Engineer: The target is a DNA alkylation repair protein from a Thermoprotei archaeon: MGIALRVIVNLARQNRREVFQLLKEWTSSNNKWVRRRAMASIATYIRAKPDDAEYCLKIVENLMEEEDKNVRKAVAWALREISKRDPEAVYNFLIKYASSQNRNTKWIVRSDSRKLPKNLKIKT

The starting binder is a nanobody: QVQLQESGGGLVQAGGSLRLSCAASGSIVSDYVMTWYRQAPGKQREWVATMNALGILYYASSVEGRFTLSRDNAKNTVYLQMNSLKPEDTAVYYCNLWQNRKDYWGQGTQVTVSS

Predicted structure:
């Protein structure tokens, strides 16, 4: 586990607003590895703070059109980890994107919709 | 810039009905997504129902069959018809409009269902 991820979890226990501001800034980086780190941090954070799905989803939303394959896979991974804790929140998030014409967004929606409970079916 | 105004909340006996309205004004696009949430005291906000950009309707299992979404395009208004109300439906109901990757929220309307 990288030191940056452990620092994010520790800071979030004390200062949620500041942590999410930092993660939001990371999603805007020109460096794809920083954008991927933001998603990895979300995936770790939600395990420690399962009630914060909505805050996490606001950060994930910034990368729903992500063009880099490795970062896009991290988006899908973050959404999957959130859905393990709050599947209905992820369902509600994904149905907003189900009508998108963006190929990268479509891929993310398809990838994560397959991980939802059967009663939460997304119509395409 | 979008502004939302909820209305139609109130006090009703169990088994009764209410119709909530969410009127949108400002720069509204044709492919917006409208969602109703509710929040009871001491509880987390709960998803209730969504009309997506294609007009497809989704309902939480707790309200499916009792609540119905509809839209009046001429008024930019979405309605939530709530039938067979139960005390556990008591909450502040919020509408959310999502367009161009931005969320807009109303102030909420109180629904109270007495037994």
């Amino acid at each position: 586990m990288g030191i940056a991820l452990r620092v994010i979890v520790n800071l979030a226990r004390q200062n949620r607003r500041e942590v999410f501001q930092l993660l939001k800034e990371w999603t805007s980086s020109n460096n794809k590895w920083v954008r991927r780190r933001a998603m990895a941090s979300i995936a770790t954070y939600i395990r420690a703070k399962p009630d914060d799905a909505e805050y996490c989803l606001k950060i994930v939303e910034n990368l729903m059109e992500e063009e880099d394959k490795n970062v896009r896979k991290a988006v899908a991974w973050a959404l999957r980890e959130i859905s393990k804790r709050d599947p209905e929140a992820v369902y509600n998030f994904l149905i907003k994107y189900a009508s998108s014409q963006n190929r990268n967004t479509k891929w993310i929606v398809r990838s994560d919709s397959r991980k939802l409970p059967k009663n939460l079916k997304i119509k395409t | 810039q979008v502004q939302l105004q909820e209305s139609g909340g109130g006090l009703v006996q169990a088994g009764g009905s209410l119709r909530l309205s969410c009127a949108a004004s400002g720069s509204i696009v044709s492919d917006y997504v409208m969602t109703w949430y509710r929040q009871a005291p001491g509880k987390q906000r709960e998803w209730v129902a969504t009309m997506n950009a294609l007009g497809i309707l989704y309902y939480a299992s707790s309200v499916e069959g009792r609540f119905t979404l509809s839209r009046d395009n001429a008024k930019n208004t979405v309605y939530l018809q709530m039938n067979s109300l139960k005390p556990e439906d008591t909450a502040v109901y919020y509408c959310n409009l999502w367009q161009n990757r931005k969320d807009y929220w109303g102030q909420g309307t109180q629904v109270t269902v007495s037994s």

With both chains numbered sequentially, how does it sit?

Analyst: Every structure and binding outcome here is a prediction, with no experiment behind it. The nanobody lies against a largely helical surface. Its framework residues Y37 and W47 hydrogen-bond to target N92, CDR2 reaches target Y91, I95, S99 and K123, and CDR3 meets target K58, E61, K96 and Y97. This design is our first template.

Engineer: Binder N52, in CDR2, only brushes target I95. Would you expect N52A to destabilise the complex?

Analyst: Yes, it is likely destabilised severely, so the template stays. No reliable binding mode emerges, and losing so faint a contact doesn't explain why.

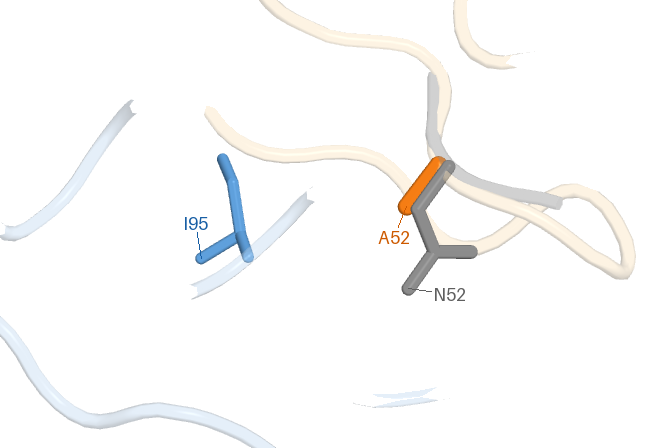
N52A overlaid on the template's pose near target I95, with the old side chain gray, the new one orange and target residues blue. Dashes in these pictures mark polar contacts in a single prediction; only those that persist from model to model count as bonds in the text.

Engineer: CDR3's R101 lightly touches target E61, N62, E65 and Y97. Tell me if R101D compromises binding.

Analyst: Yes, predicted binding is badly compromised, with no dependable pose. An aspartate beside two target glutamates probably turns attraction into repulsion.

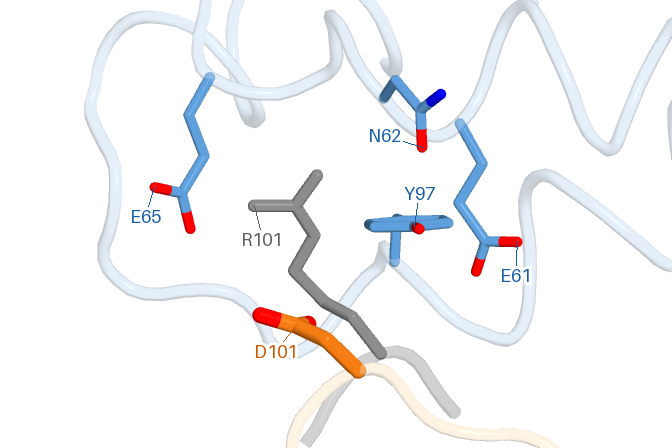
R101D overlaid on the template's pose, with target E61, N62, E65 and Y97.

Engineer: CDR2's L54 rests against target S99. Does L54D improve binding, or is it a liability?

Analyst: It improves predicted binding and becomes the template. The aspartate hydrogen-bonds to S99, so a polar partner may suit that hydroxyl better than leucine does.

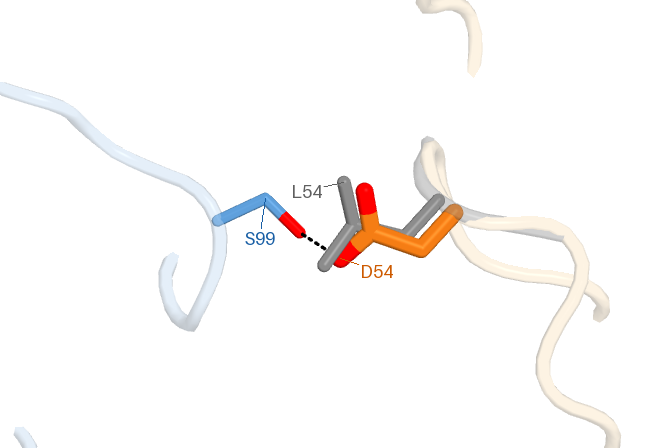
L54D beside target S99.

Engineer: Binder V33 lies against target K96, T50 hydrogen-bonds to target N92 and contacts I95, and L57 grazes target K123. Is V33Q+T50V+L57D a stronger binder than the template, or weaker?

Analyst: Much weaker, by prediction, and it can't be placed with confidence. Valine lacks the hydroxyl that bonds to N92, but any of the mutations could be responsible.

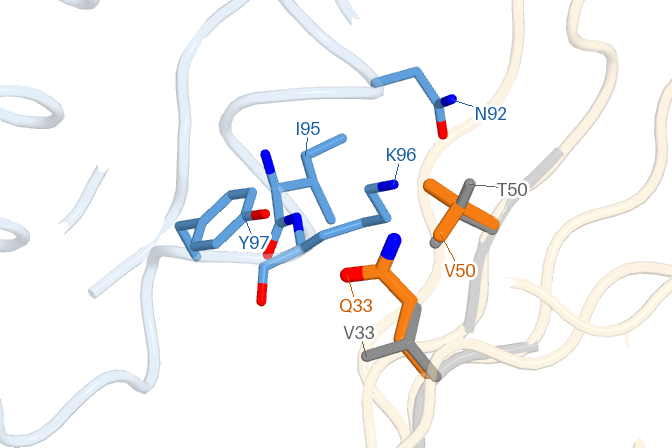
V33Q+T50V overlaid on the template's pose, with target N92, I95, K96 and Y97.

Engineer: Binder A53 skims target S99, D54 bonds to it, and D103 forms a salt bridge with target K58 while lying near the like-charged E61. Would A53G+D54N+D103Y hold on more firmly?

Analyst: No, far less firmly in the prediction, with no settled pose. Losing the salt bridge could matter, as could a loop loosened by glycine; the effects can't be separated.

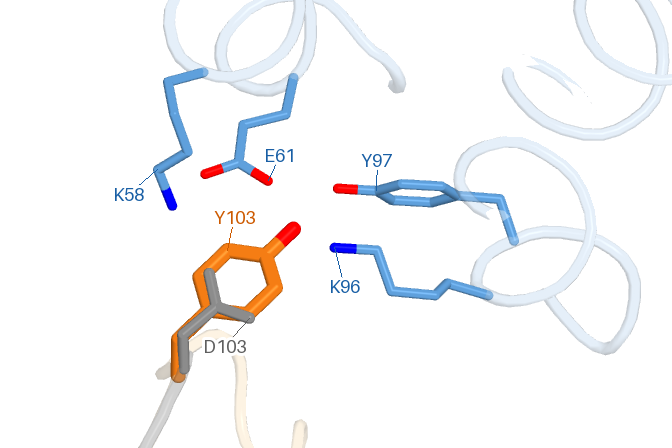
D103Y overlaid on the template's pose, with target K58, E61, K96 and Y97.

Engineer: Take binder A53 alone, with its faint touch on target S99. Would A53L destabilise the complex?

Analyst: No, the complex is likely stabilised greatly, and this becomes the template. Leucine itself still hardly meets S99. However, binder N52 now lies against target I95 and bonds to its backbone, and binder W98 gains a hydrogen bond to target E61. Meanwhile, binder T50 loses its packing on I95, D54 its bond to S99, and R101 a salt bridge to target E65. The benefit seems indirect, perhaps a reseating of CDR2.

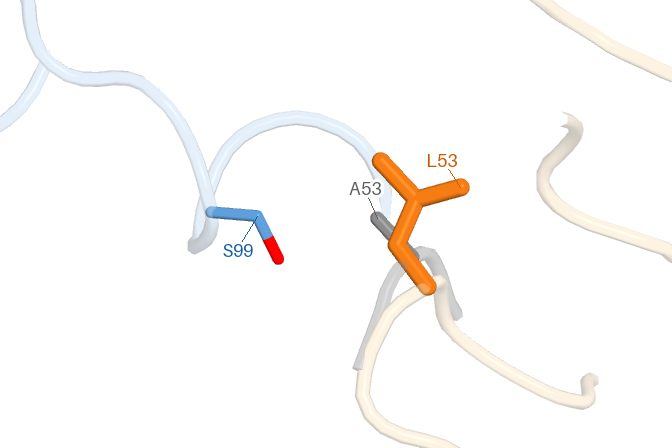
A53L beside target S99.

Engineer: CDR1's T35 just reaches target N92. Tell me if T35H compromises binding.

Analyst: Yes, severely, according to the prediction, which finds no convincing pose. The larger ring may crowd the hydrogen bonds around N92.

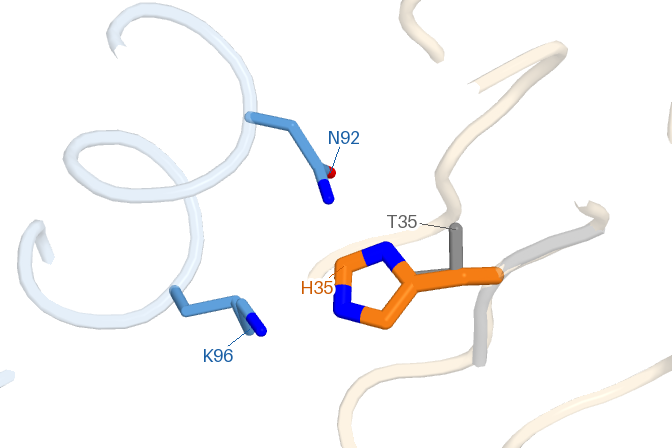
T35H overlaid on the template's pose, with target N92 and K96.

Engineer: Binder D103 pairs with target K58. Is D103E an improvement or a liability?

Analyst: It's a predicted liability. The salt bridge survives and binder Q44 gains a hydrogen bond to target D52, but binder Y58 stops packing against target K123. The longer side chain may shift the binder, so charge alone seems insufficient.

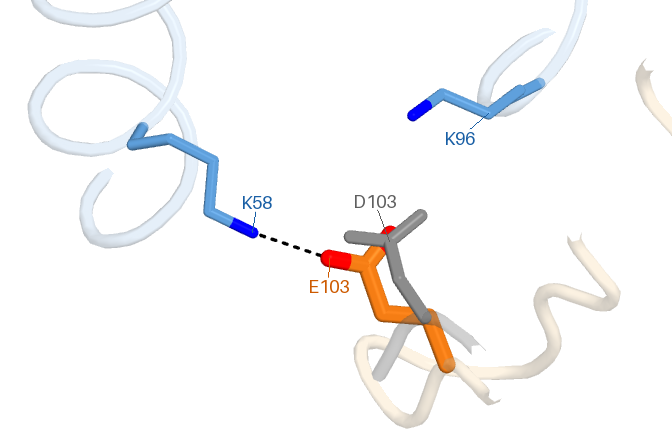
D103E with target K58 and K96.

Engineer: CDR2's Y58 lies against target Y91, I95 and K123, and hydrogen-bonds to the K123 backbone. Is Y58R stronger or weaker than the template?

Analyst: It's predicted to be far weaker, without a trustworthy pose. Arginine probably replaces the ring's packing poorly, and it brings positive charge near target lysines.

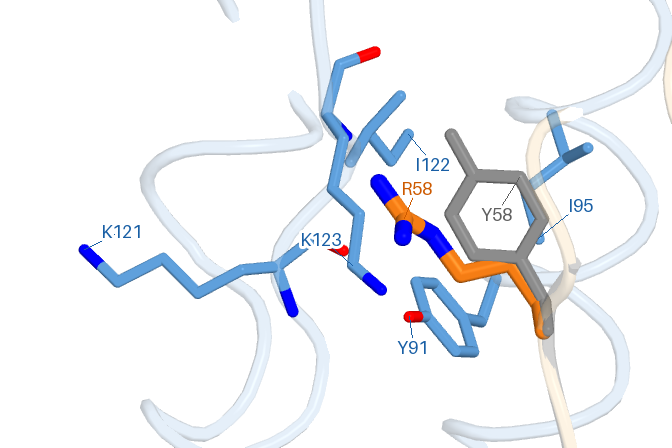
Y58R overlaid on the template's pose, with target Y91, I95, K121, I122 and K123.

Engineer: At that same binder tyrosine, would Y58F give a firmer hold?

Analyst: No, the expected hold is much less firm. The ring still meets target Y91 and I95, but the bond to K123 is gone. Binder I56 also loses K123 and N52 loses I95, although T50 regains I95. Since only a hydroxyl is removed, that group probably anchors CDR2.

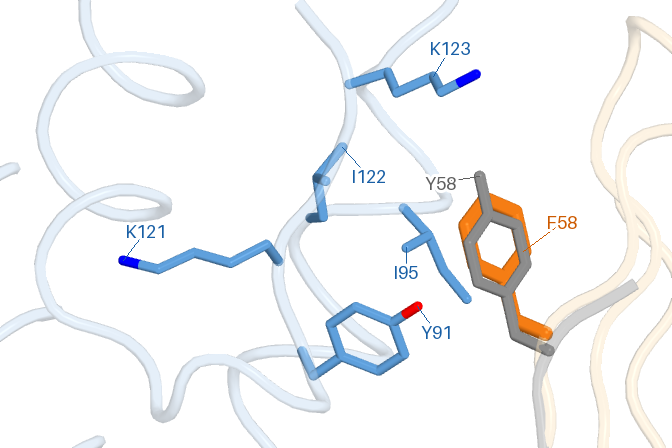
Y58F with target Y91, I95, K121, I122 and K123.

Engineer: CDR1's M34 has no consistent contact with the target. Would you expect M34V to destabilise the complex?

Analyst: No, stability likely stays about the same, and the template keeps methionine. Valine makes no lasting contact either, which may explain the indifference.

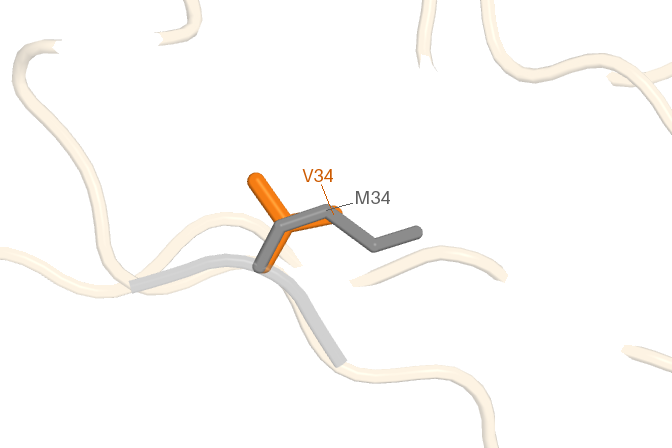
M34V, with no target residue close enough to draw.

Engineer: Binder N52 contacts target I95 and bonds to its backbone, R101 leans on target E61, and K102 has no regular partner. Tell me if N52A+R101K+K102I compromises binding.

Analyst: It doesn't; it strengthens predicted binding and becomes the template. Binder K101 rests on E61, forms a salt bridge with target E65 and bonds through its backbone to target K58. A52 only grazes I95, I102 has no stable contact, and binder Y58 loses its packing on target K123. Lysine plausibly suits the acidic patch, but no mutation can be credited alone. N52A by itself was very damaging in the starting design, so its effect evidently depends on context.

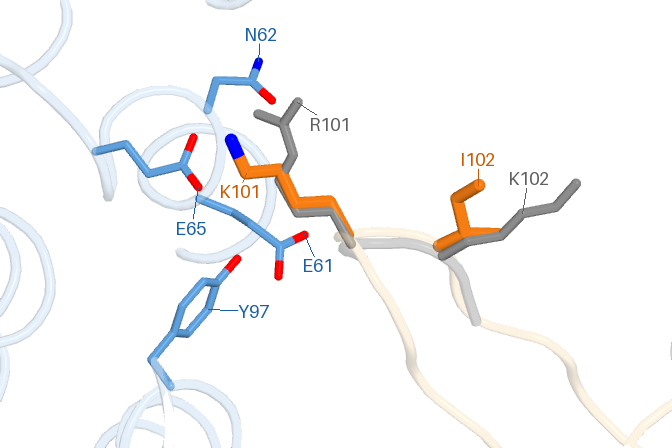
R101K+K102I with target E61, N62, E65 and Y97.

Engineer: CDR1's S30 makes no persistent target contact. Does S30R improve binding, or is it a liability?

Analyst: It's a liability in the prediction. Arginine finds no partner either. Binder L53 settles against target S99, but K101 loses its backbone bond to target K58 and its packing on E61. The contacts don't reveal how the change travels that far.

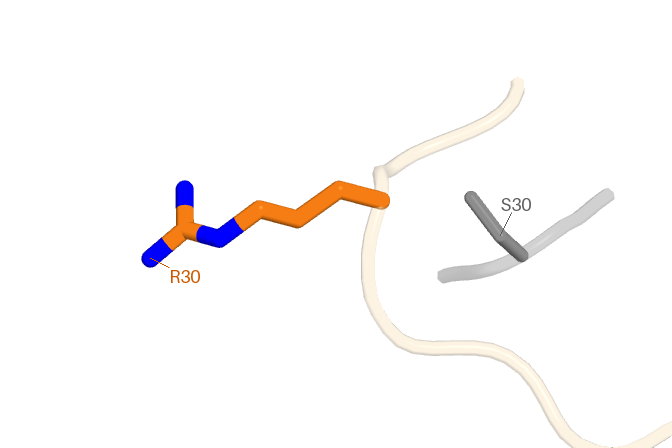
S30R, with the template overlaid on the variant's pose and no target residue close enough to draw.

Engineer: CDR3's W98 hydrogen-bonds to target E61 and lies against K96 and Y97. Is W98Q stronger or weaker than the template?

Analyst: Far weaker, as modelled, with no reliable placement. Glutamine can donate a hydrogen bond, but presumably can't replace the broad indole surface.

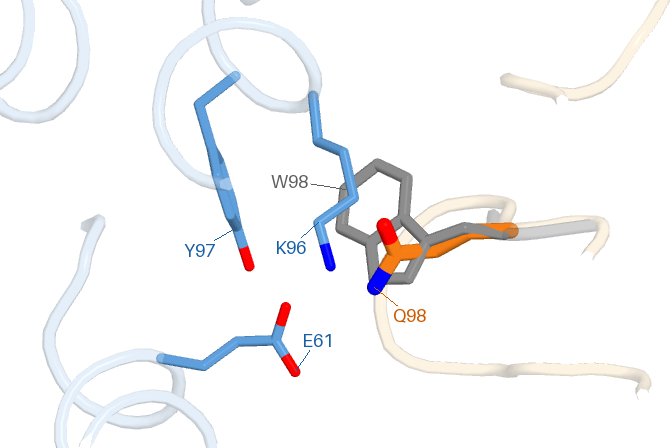
W98Q overlaid on the template's pose, with target E61, K96 and Y97.

Engineer: Binder T35 brushes target N92, Y58 contacts target Y91, I95 and the K123 backbone, and D103 pairs with target K58. Would T35S+Y58L+D103P grip more firmly?

Analyst: No, the predicted grip is far looser, and the pose is uncertain. Both the tyrosine hydroxyl and the salt-bridging charge disappear, though their shares of the loss are unknown.

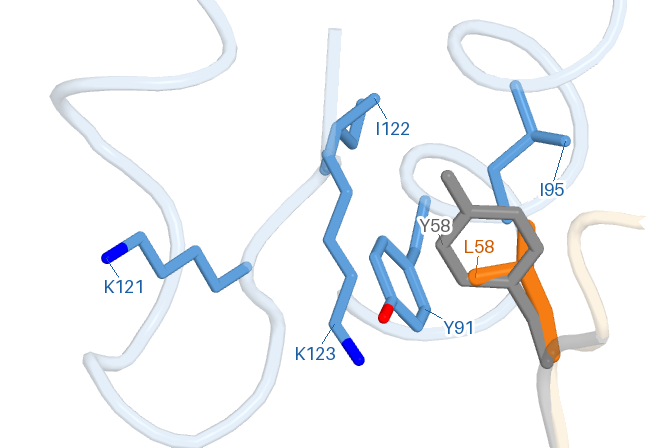
Y58L overlaid on the template's pose, with target Y91, I95, K121, I122 and K123.

Engineer: Binder T50 bonds to target N92, while D54 now grazes target K123 and I56 packs against it. Would T50S+D54E+I56L destabilise the complex?

Analyst: Yes, it is likely destabilised greatly, with no dependable pose. Each mutation preserves chemical character, so shape may matter in CDR2, but none is isolated.

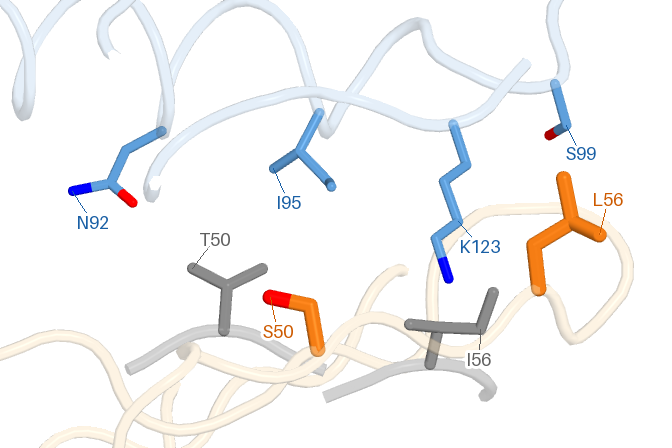
T50S+I56L with target N92, I95, S99 and K123.

Engineer: CDR1's V33 sits against target K96. Tell me if V33I compromises binding.

Analyst: Yes, predicted binding suffers heavily, and no clear pose forms. Isoleucine adds just one carbon, which suggests very little spare room.

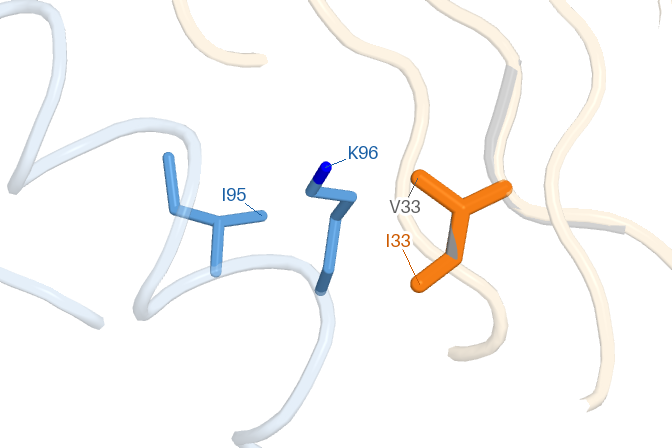
V33I overlaid on the template's pose, with target I95 and K96.

Engineer: Binder T50 bonds to target N92, W98 engages target E61, K96 and Y97, and D103 pairs with target K58. Is T50S+W98F+D103I an improvement or a liability?

Analyst: A large predicted liability, with no credible pose. Phenylalanine can't bond to E61 and isoleucine can't form the salt bridge; either loss, or the serine, could contribute.

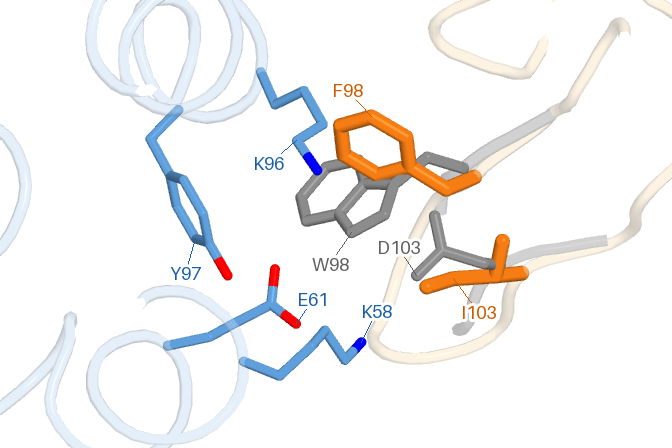
W98F+D103I overlaid on the template's pose, with target K58, E61, K96 and Y97.

Engineer: Which design comes out best overall?

Analyst: The one carrying N52A+A53L+L54D+R101K+K102I, which has a confidently modelled interface and is predicted to bind far better than the start: QVQLQESGGGLVQAGGSLRLSCAASGSIVSDYVMTWYRQAPGKQREWVATMALDGILYYASSVEGRFTLSRDNAKNTVYLQMNSLKPEDTAVYYCNLWQNKIDYWGQGTQVTVSS

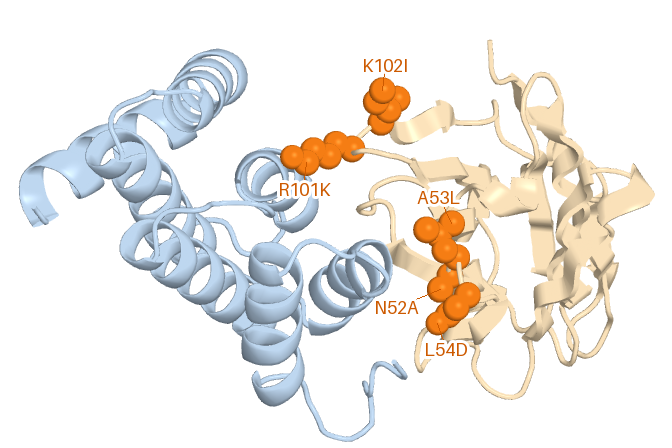
The final complex, with the target pale blue, the binder pale orange and side chains that differ from the start as orange spheres.

Engineer: So what does this target want from a binder?

Analyst: The predictions favor tyrosine at binder position 58, with its ring on target Y91 and I95 and its hydroxyl available to the K123 backbone. They favor tryptophan at 98, covering target K96 and Y97 while bonding to E61, and compact residues at 33 and 35, here valine and threonine. Binder Y37, W47 and T50 supply hydrogen bonds to target N92, while I56 meets target K123, Q44 meets target D51, and S61 meets target E88 and N119, though none of these is varied alone.

In CDR3, they favor a positive residue at 101 facing target E61 and E65, and aspartate at 103 for target K58. In CDR2, leucine at 53 and aspartate at 54 each help, although neither has a strong direct contact in the final design.

They argue against negative charge at binder 101, extra bulk at 33 or 35, arginine at 30, and giving up Y58 or W98. Even conservative mutations such as Y58F, V33I and D103E are predicted to weaken binding.